Researcher: The target is a DUF1330 domain-containing protein from Acinetobacter, and the site spans helices, strands and adjoining loops.

Target sequence: MSAYIILIRKELKNKDEMKTYTTLARQASQGFNAEPIVFYGQSIALENIESDGVAIIKFSSMQEAQDWYRSDAYQQAKKHRDLAGEYIVILTEGLS

Starting minibinder: SVEEIKALEAKALAIIDAFEKGELTGDELWDRIFDLQKEFPDLFQDFAIYYRKSGGDFYGFFEDDPEELLRELKEFVEFLRRKRKALQ

Predicted structure:
Amino acid sequence: MSAYIILIRKELKNKDEMKTYTTLARQASQGFNAEPIVFYGQSIALENIESDGVAIIKFSSMQEAQDWYRSDAYQQAKKHRDLAGEYIVILTEGLS
Amino acid sequence: SVEEIKALEAKALAIIDAFEKGELTGDELWDRIFDLQKEFPDLFQDFAIYYRKSGGDFYGFFEDDPEELLRELKEFVEFLRRKRKALQ
């Protein structure tokens, strides 16, 4: 069953940290079957949230997505994401 | 739209030219591309999808190495040209 990491960027706070996060997150995704299917295109916050953009990354399984999220490489990248902006991040299983 | 694609193509080419002339640092190149993504988010998303389907590993726009970033931006321009011609 495919799995999806949904990243809602509520607010960008620091572009230099965003640059560092982007570089490290790209490196951390190597070795995983991570497919960006939504990547900061047009998005409209219809109810109860403000959003600066949305990314959705497809993985081959819930386990692969969890392994990626918990990897040392991604957790190092996340230290910069935490400084770069405010996010909501959800992992969910898909239908297929 | 065709007009939106043409506008983005022109801006991307101007950034490439400025960087190749030595008028931008690598950090300024990154900043300019990031700002374009904010202005034209749908077209950047289309490129991410395209690049992945073509066997590339594209998770965002921003290599730390400016030469790799320039190469990606040039690929983006070619993508925009093909997309524009498909709509005309």
């Amino acid at each position: 069953m495919s799995a999806y990491i949904i990243l809602i960027r509520k607010e960008l706070k620091n572009k230099d940290e965003m640059k560092t996060y982007t570089t490290l997150a790209r490196q951390a995704s190597q070795g995983f079957n991570a497919e960006p299917i939504v990547f900061y295109g047009q998005s409209i916050a219809l109810e109860n949230i403000e959003s600066d953009g949305v990314a959705i990354i497809k993985f081959s399984s819930m386990q692969e997505a969890q392994d990626w999220y918990r990897s040392d490489a991604y957790q190092q990248a996340k230290k910069h994401r935490d400084l770069a902006g405010e996010y909501i991040v959800i992992l969910t299983e898909g239908l297929s | 739209s065709v007009e939106e694609i043409k506008a983005l193509e022109a801006k991307a080419l101007a950034i490439i030219d400025a960087f190749e002339k030595g008028e931008l640092t690598g950090d300024e190149l990154w900043d300019r591309i990031f700002d374009l993504q904010k202005e034209f988010p749908d077209l950047f998303q289309d490129f991410a999808i395209y690049y992945r389907k073509s066997g590339g590993d594209f998770y965002g726009f921003f290599e730390d190495d400016p030469e790799e970033l320039l190469r990606e931006l040039k690929e983006f321009v070619e993508f925009l040209r093909r997309k524009r011609k498909a709509l005309q």

Modeller: All structures and binding outcomes here come from prediction, not measurement. Each candidate mutates the binder and is compared with the parent sequence, the best design so far.

Researcher: What does F58->L do in the binder's loop?

Modeller: Predicted binding is much stronger, and the mutation is kept. Phenylalanine only grazes target P36, whereas leucine nestles against target S29, P36, F39 and I57. Binder Q37, Q45 and A48 also gain contacts, so removing the bulky ring may let the surfaces settle together.

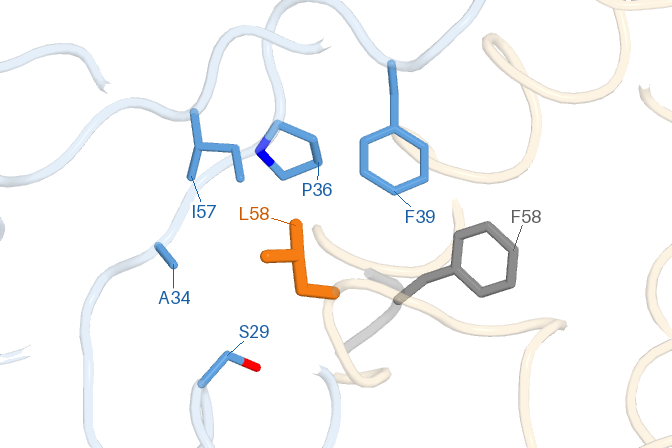
F58->L beside target S29, P36, F39 and I57, with the old side chain gray, the new one orange and target residues blue. The close-ups each come from a single predicted structure, whose polar contacts are dashed; the text goes by what most predictions agree on, which may be fewer bonds.

Researcher: And R52->Y, in helix 3?

Modeller: It is predicted to be helpful and joins the parent sequence. Arginine hydrogen-bonds to the target backbone at F32 and A34. Tyrosine instead lies along target A34, E35 and P36, a stretch that seems to suit a flat ring.

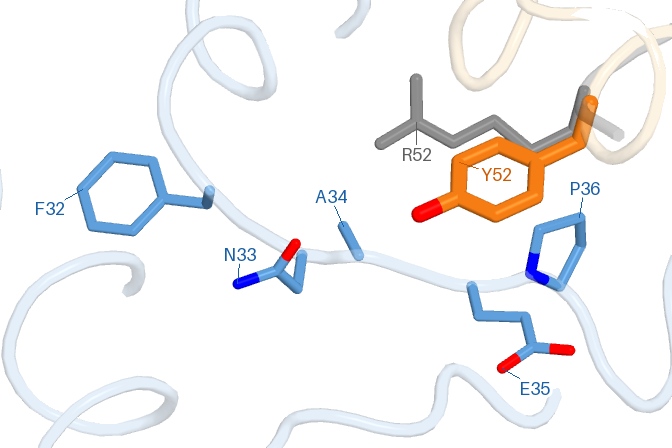
R52->Y beside target F32 through P36.

Researcher: What about F61->E in the loop?

Modeller: Predicted binding is weaker. Phenylalanine only brushes target R26, while glutamate forms a salt bridge with target R9 and touches T22. However, binder F62 loses its backbone hydrogen bond to target T22, so the new pairing may pull the loop out of place.

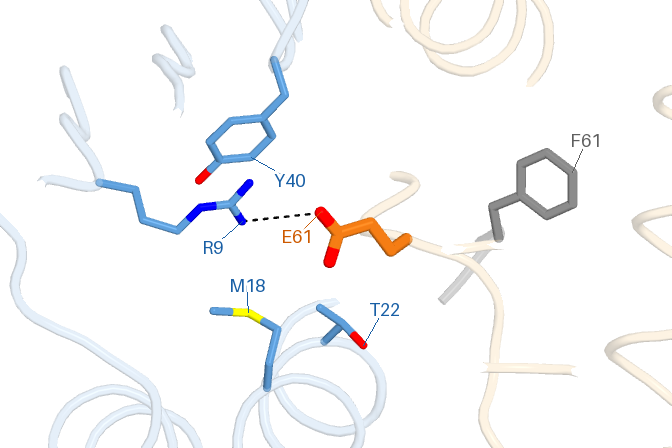
F61->E near target R9, M18, T22 and Y40, with the old binder overlaid on the new pose.

Researcher: How does P41->H/L58->E fare?

Modeller: This candidate is far less likely to bind, by the model. Histidine in helix 3 touches target G41 as proline does. Glutamate leaves leucine's largely hydrophobic patch to pair with target R26, and binder F62 again loses its backbone bond. Neither mutation can be blamed separately.

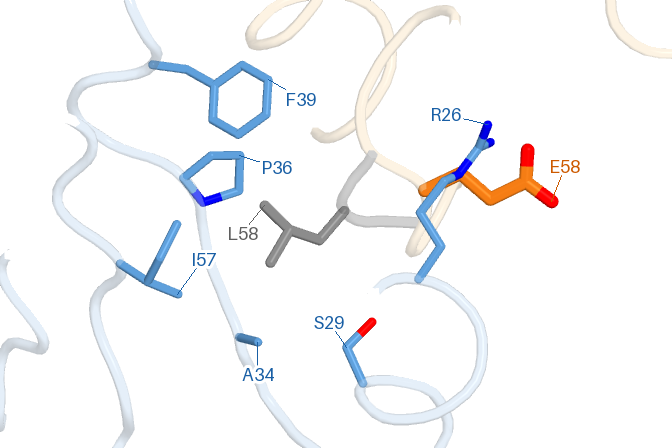
L58->E with target R26, S29, P36, F39 and I57.

Researcher: And K38->R/I49->L, in helices 2 and 3?

Modeller: Predicted binding is about the same, so the parent sequence stands. Arginine retains lysine's salt bridge to target D52 and its proximity to the like-charged target R9. Leucine, like isoleucine, hardly reaches the target.

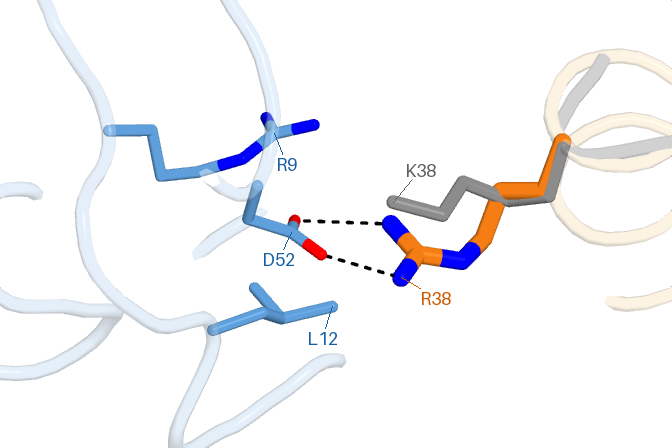
K38->R with target R9, L12 and D52.

Researcher: What happens with L58->K/Y59->I in the loop?

Modeller: The pair is predicted to be harmless, but is not kept. Lysine lies against target R26 despite their like charges, and binder D57 loses its salt bridge there. Isoleucine gives up tyrosine's helix contacts but covers target P36 and F39, perhaps standing in for leucine.

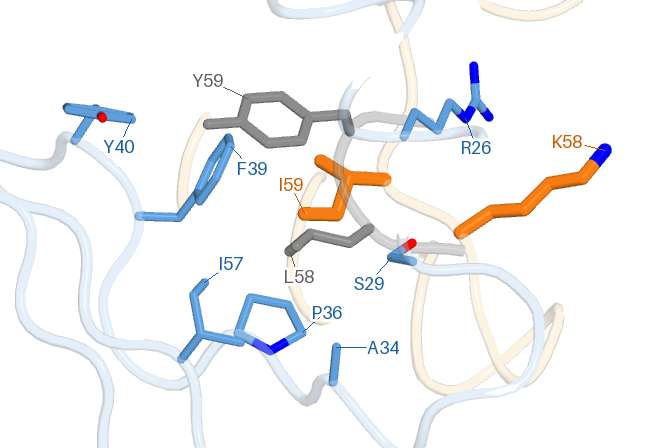
L58->K/Y59->I with target R26, P36, F39 and I57.

Researcher: What about Q37->A, in helix 2?

Modeller: By the model, it is about as likely to bind. Alanine cannot make glutamine's hydrogen bond to the backbone of target Y40, so that bond appears dispensable.

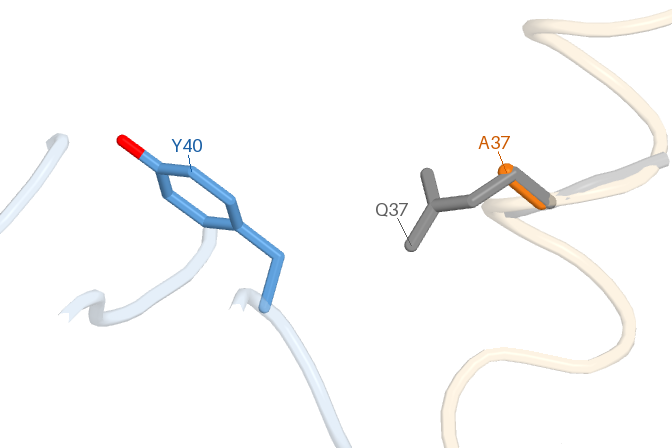
Q37->A beside target Y40.

Researcher: And Q45->N, in helix 3?

Modeller: That mutation is predicted to be harmful. Glutamine hydrogen-bonds to the target backbone at both F39 and G41. Asparagine, one carbon shorter, loses the G41 bond and the packing against F39, suggesting that reach matters here.

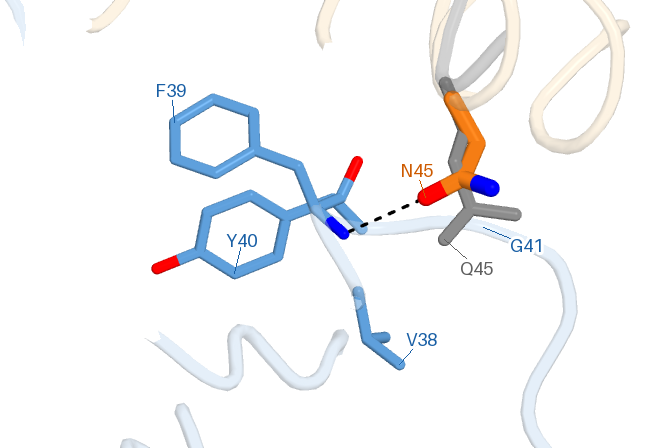
Q45->N beside target V38 through G41.

Researcher: What does I49->W do in the same helix?

Modeller: It weakens predicted binding. Isoleucine skims target P36 and I37, whereas tryptophan rests on target E35. A large ring may fit poorly at this acidic spot, though the contacts give no clear cause.

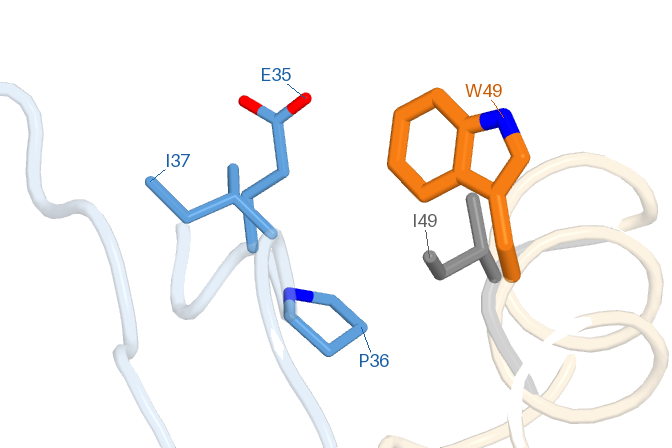
I49->W with target E35, P36 and I37.

Researcher: How about E72->Q, in helix 4?

Modeller: Predicted binding hardly changes, although the neutral glutamine loses glutamate's salt bridge to target R26 and makes no lasting contact of its own.

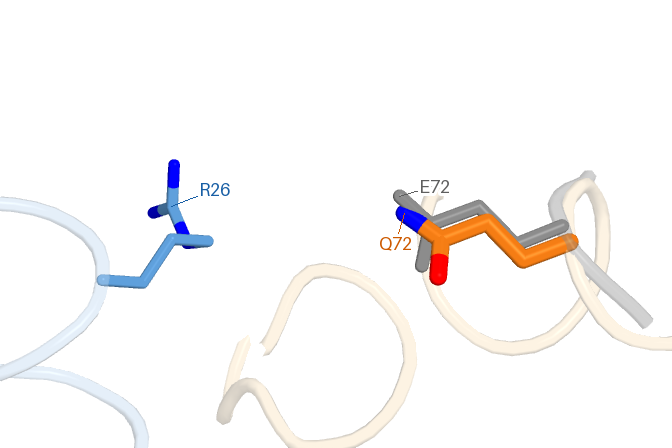
E72->Q with target R26.

Researcher: And E72->D?

Modeller: This is predicted to be harmless too. Aspartate keeps the charge but is apparently too short to hold target R26. Both variants suggest the bridge adds little, and neither is adopted.

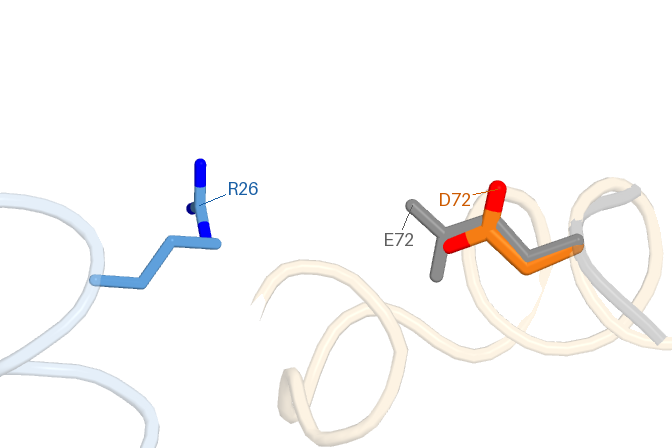
E72->D with target R26.

Researcher: What comes of F62->A in the loop?

Modeller: The candidate is more likely to bind, by the model, and becomes the parent sequence. Phenylalanine sits against target T22, while alanine meets target R26, and binder D64 loses a backbone bond to target T23. Less bulk may let the loop seat more comfortably.

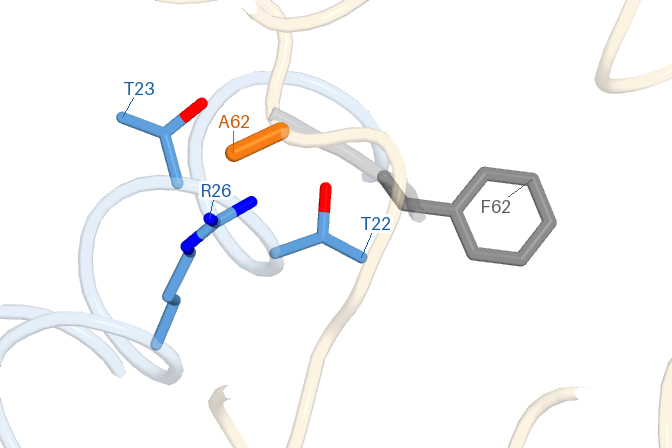
F62->A with target T22, T23 and R26.

Researcher: And D42->S/E63->S, in helix 3 and the loop?

Modeller: Predicted binding is stronger, and both carry forward. Position 42 trades a hydrogen bond to the backbone of target Q42 for glancing contact, while position 63 begins to brush target T23 and R26. Binder L58 also gains target A34. Shedding negative charge might help, but the contacts neither explain the gain nor single out one mutation.

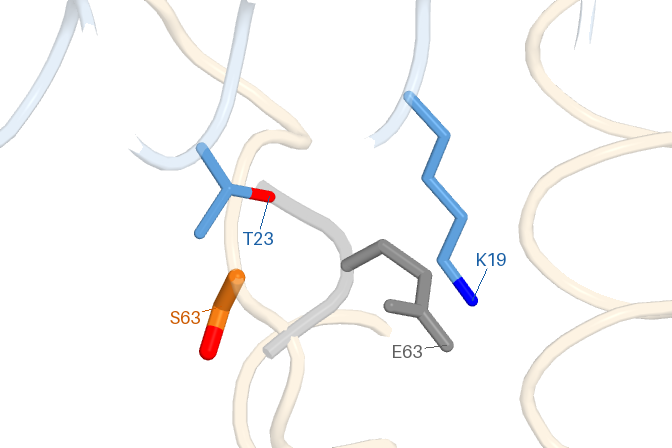
E63->S near target K19 and T23.

Researcher: What does L58->S do?

Modeller: It leaves predicted binding about level, so leucine stays. Serine contacts target R26 instead of the hydrophobic patch. Binder Y59 picks up target P36 and the backbone of A34, which may compensate.

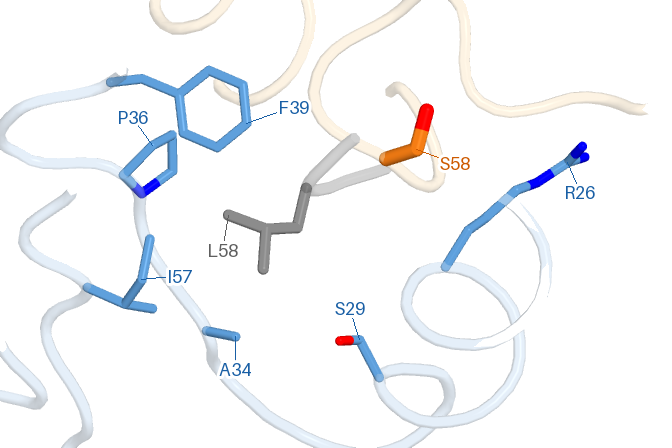
L58->S with target R26, A34, P36, F39 and I57.

Researcher: How does W30->R fare, in helix 2?

Modeller: Predicted binding is far weaker. Tryptophan spreads across target K15, M18 and K19, whereas arginine touches only K19. Binder D27 and K38 lose their salt bridges too. Methionine and the lysine stems offer a greasy bed for a ring, while the lysine tips probably repel arginine.

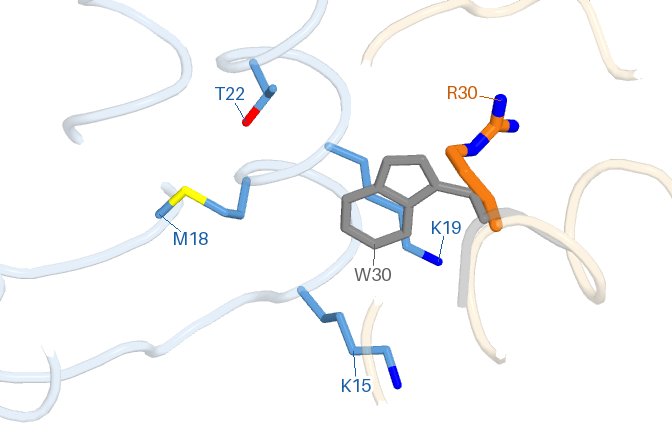
W30->R with target K15, M18, K19 and T22.

Researcher: And L58->N in the loop?

Modeller: It is predicted to be harmless, without displacing the parent sequence. Asparagine also shifts to target R26, while binder Y59 takes over target A34, P36 and I57. The earlier gain at position 58 may therefore owe more to losing phenylalanine than to leucine itself.

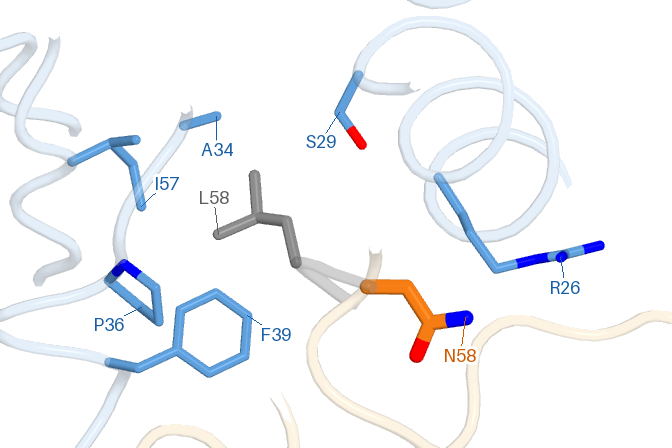
L58->N with target R26, A34, P36, F39 and I57.

Researcher: What about K38->R/G60->P, in helix 2 and the loop?

Modeller: Together they are predicted to be helpful, and both are kept. Arginine preserves the bridge to target D52 and adds packing against target L12. Proline lightly touches target R26 and F39 and may stiffen a loop that glycine leaves flexible. Neither appears alone, so the credit cannot be divided.

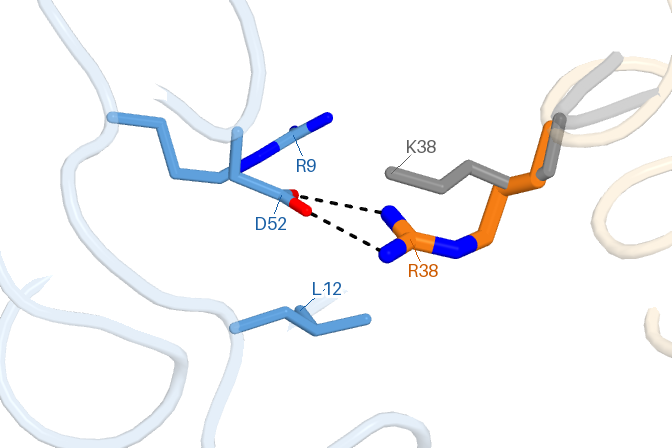
K38->R beside target R9, L12 and D52.

Researcher: And Y59->I on its own?

Modeller: Predicted binding is much the same, and tyrosine stays. Isoleucine loses the hydrogen bond to target Y21 and contact with T22, but still lies against target A25, R26 and F39. That packing, with the retained backbone bond to R26, seems sufficient.

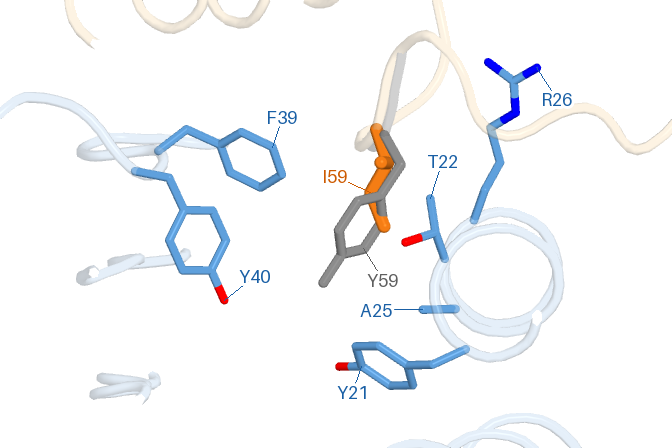
Y59->I with target Y21, T22, A25, R26 and F39.

Researcher: Which candidate is best overall?

Modeller: The one carrying K38->R/D42->S/R52->Y/F58->L/G60->P/F62->A/E63->S. Its predicted binding is far stronger than the starting binder's, and its interface is modelled with confidence.

Final sequence: SVEEIKALEAKALAIIDAFEKGELTGDELWDRIFDLQREFPSLFQDFAIYYYKSGGDLYPFASDDPEELLRELKEFVEFLRRKRKALQ

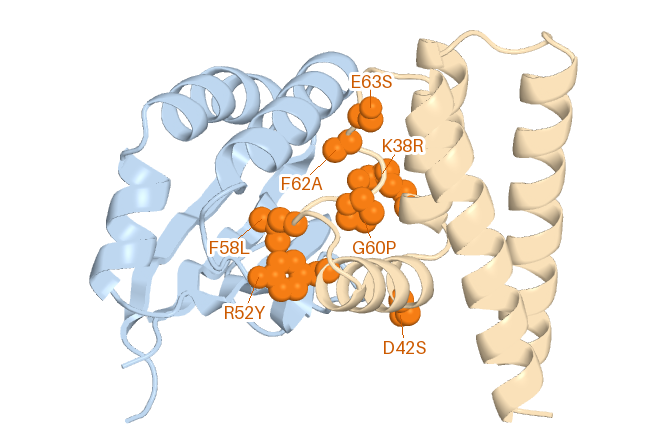
The final complex, with the target pale blue, the binder pale orange and side chains that differ from the start as orange spheres.

Researcher: So what does this target want from a binder?

Modeller: The predictions favor tryptophan at binder position 30, lying with F34 over target K15 and M18, flanked by salt bridges from binder D27, D35 and R38. In helix 3, they favor glutamine at 45 to reach the target backbone and tyrosine at 52 to cover target A34 through P36.

In the binder's loop, they favor hydrophobic cover of target P36 and F39 from position 58 or 59, and a small residue at 62. Serines at 42 and 63 are favored as a pair, as is arginine at 38 with proline at 60. The polar contacts of binder Q37 and E72 appear optional.

The binder residues to avoid, by the model, are arginine at 30, asparagine at 45, tryptophan at 49, phenylalanine at 58 or 62, glutamate at 61, and histidine at 41 combined with glutamate at 58.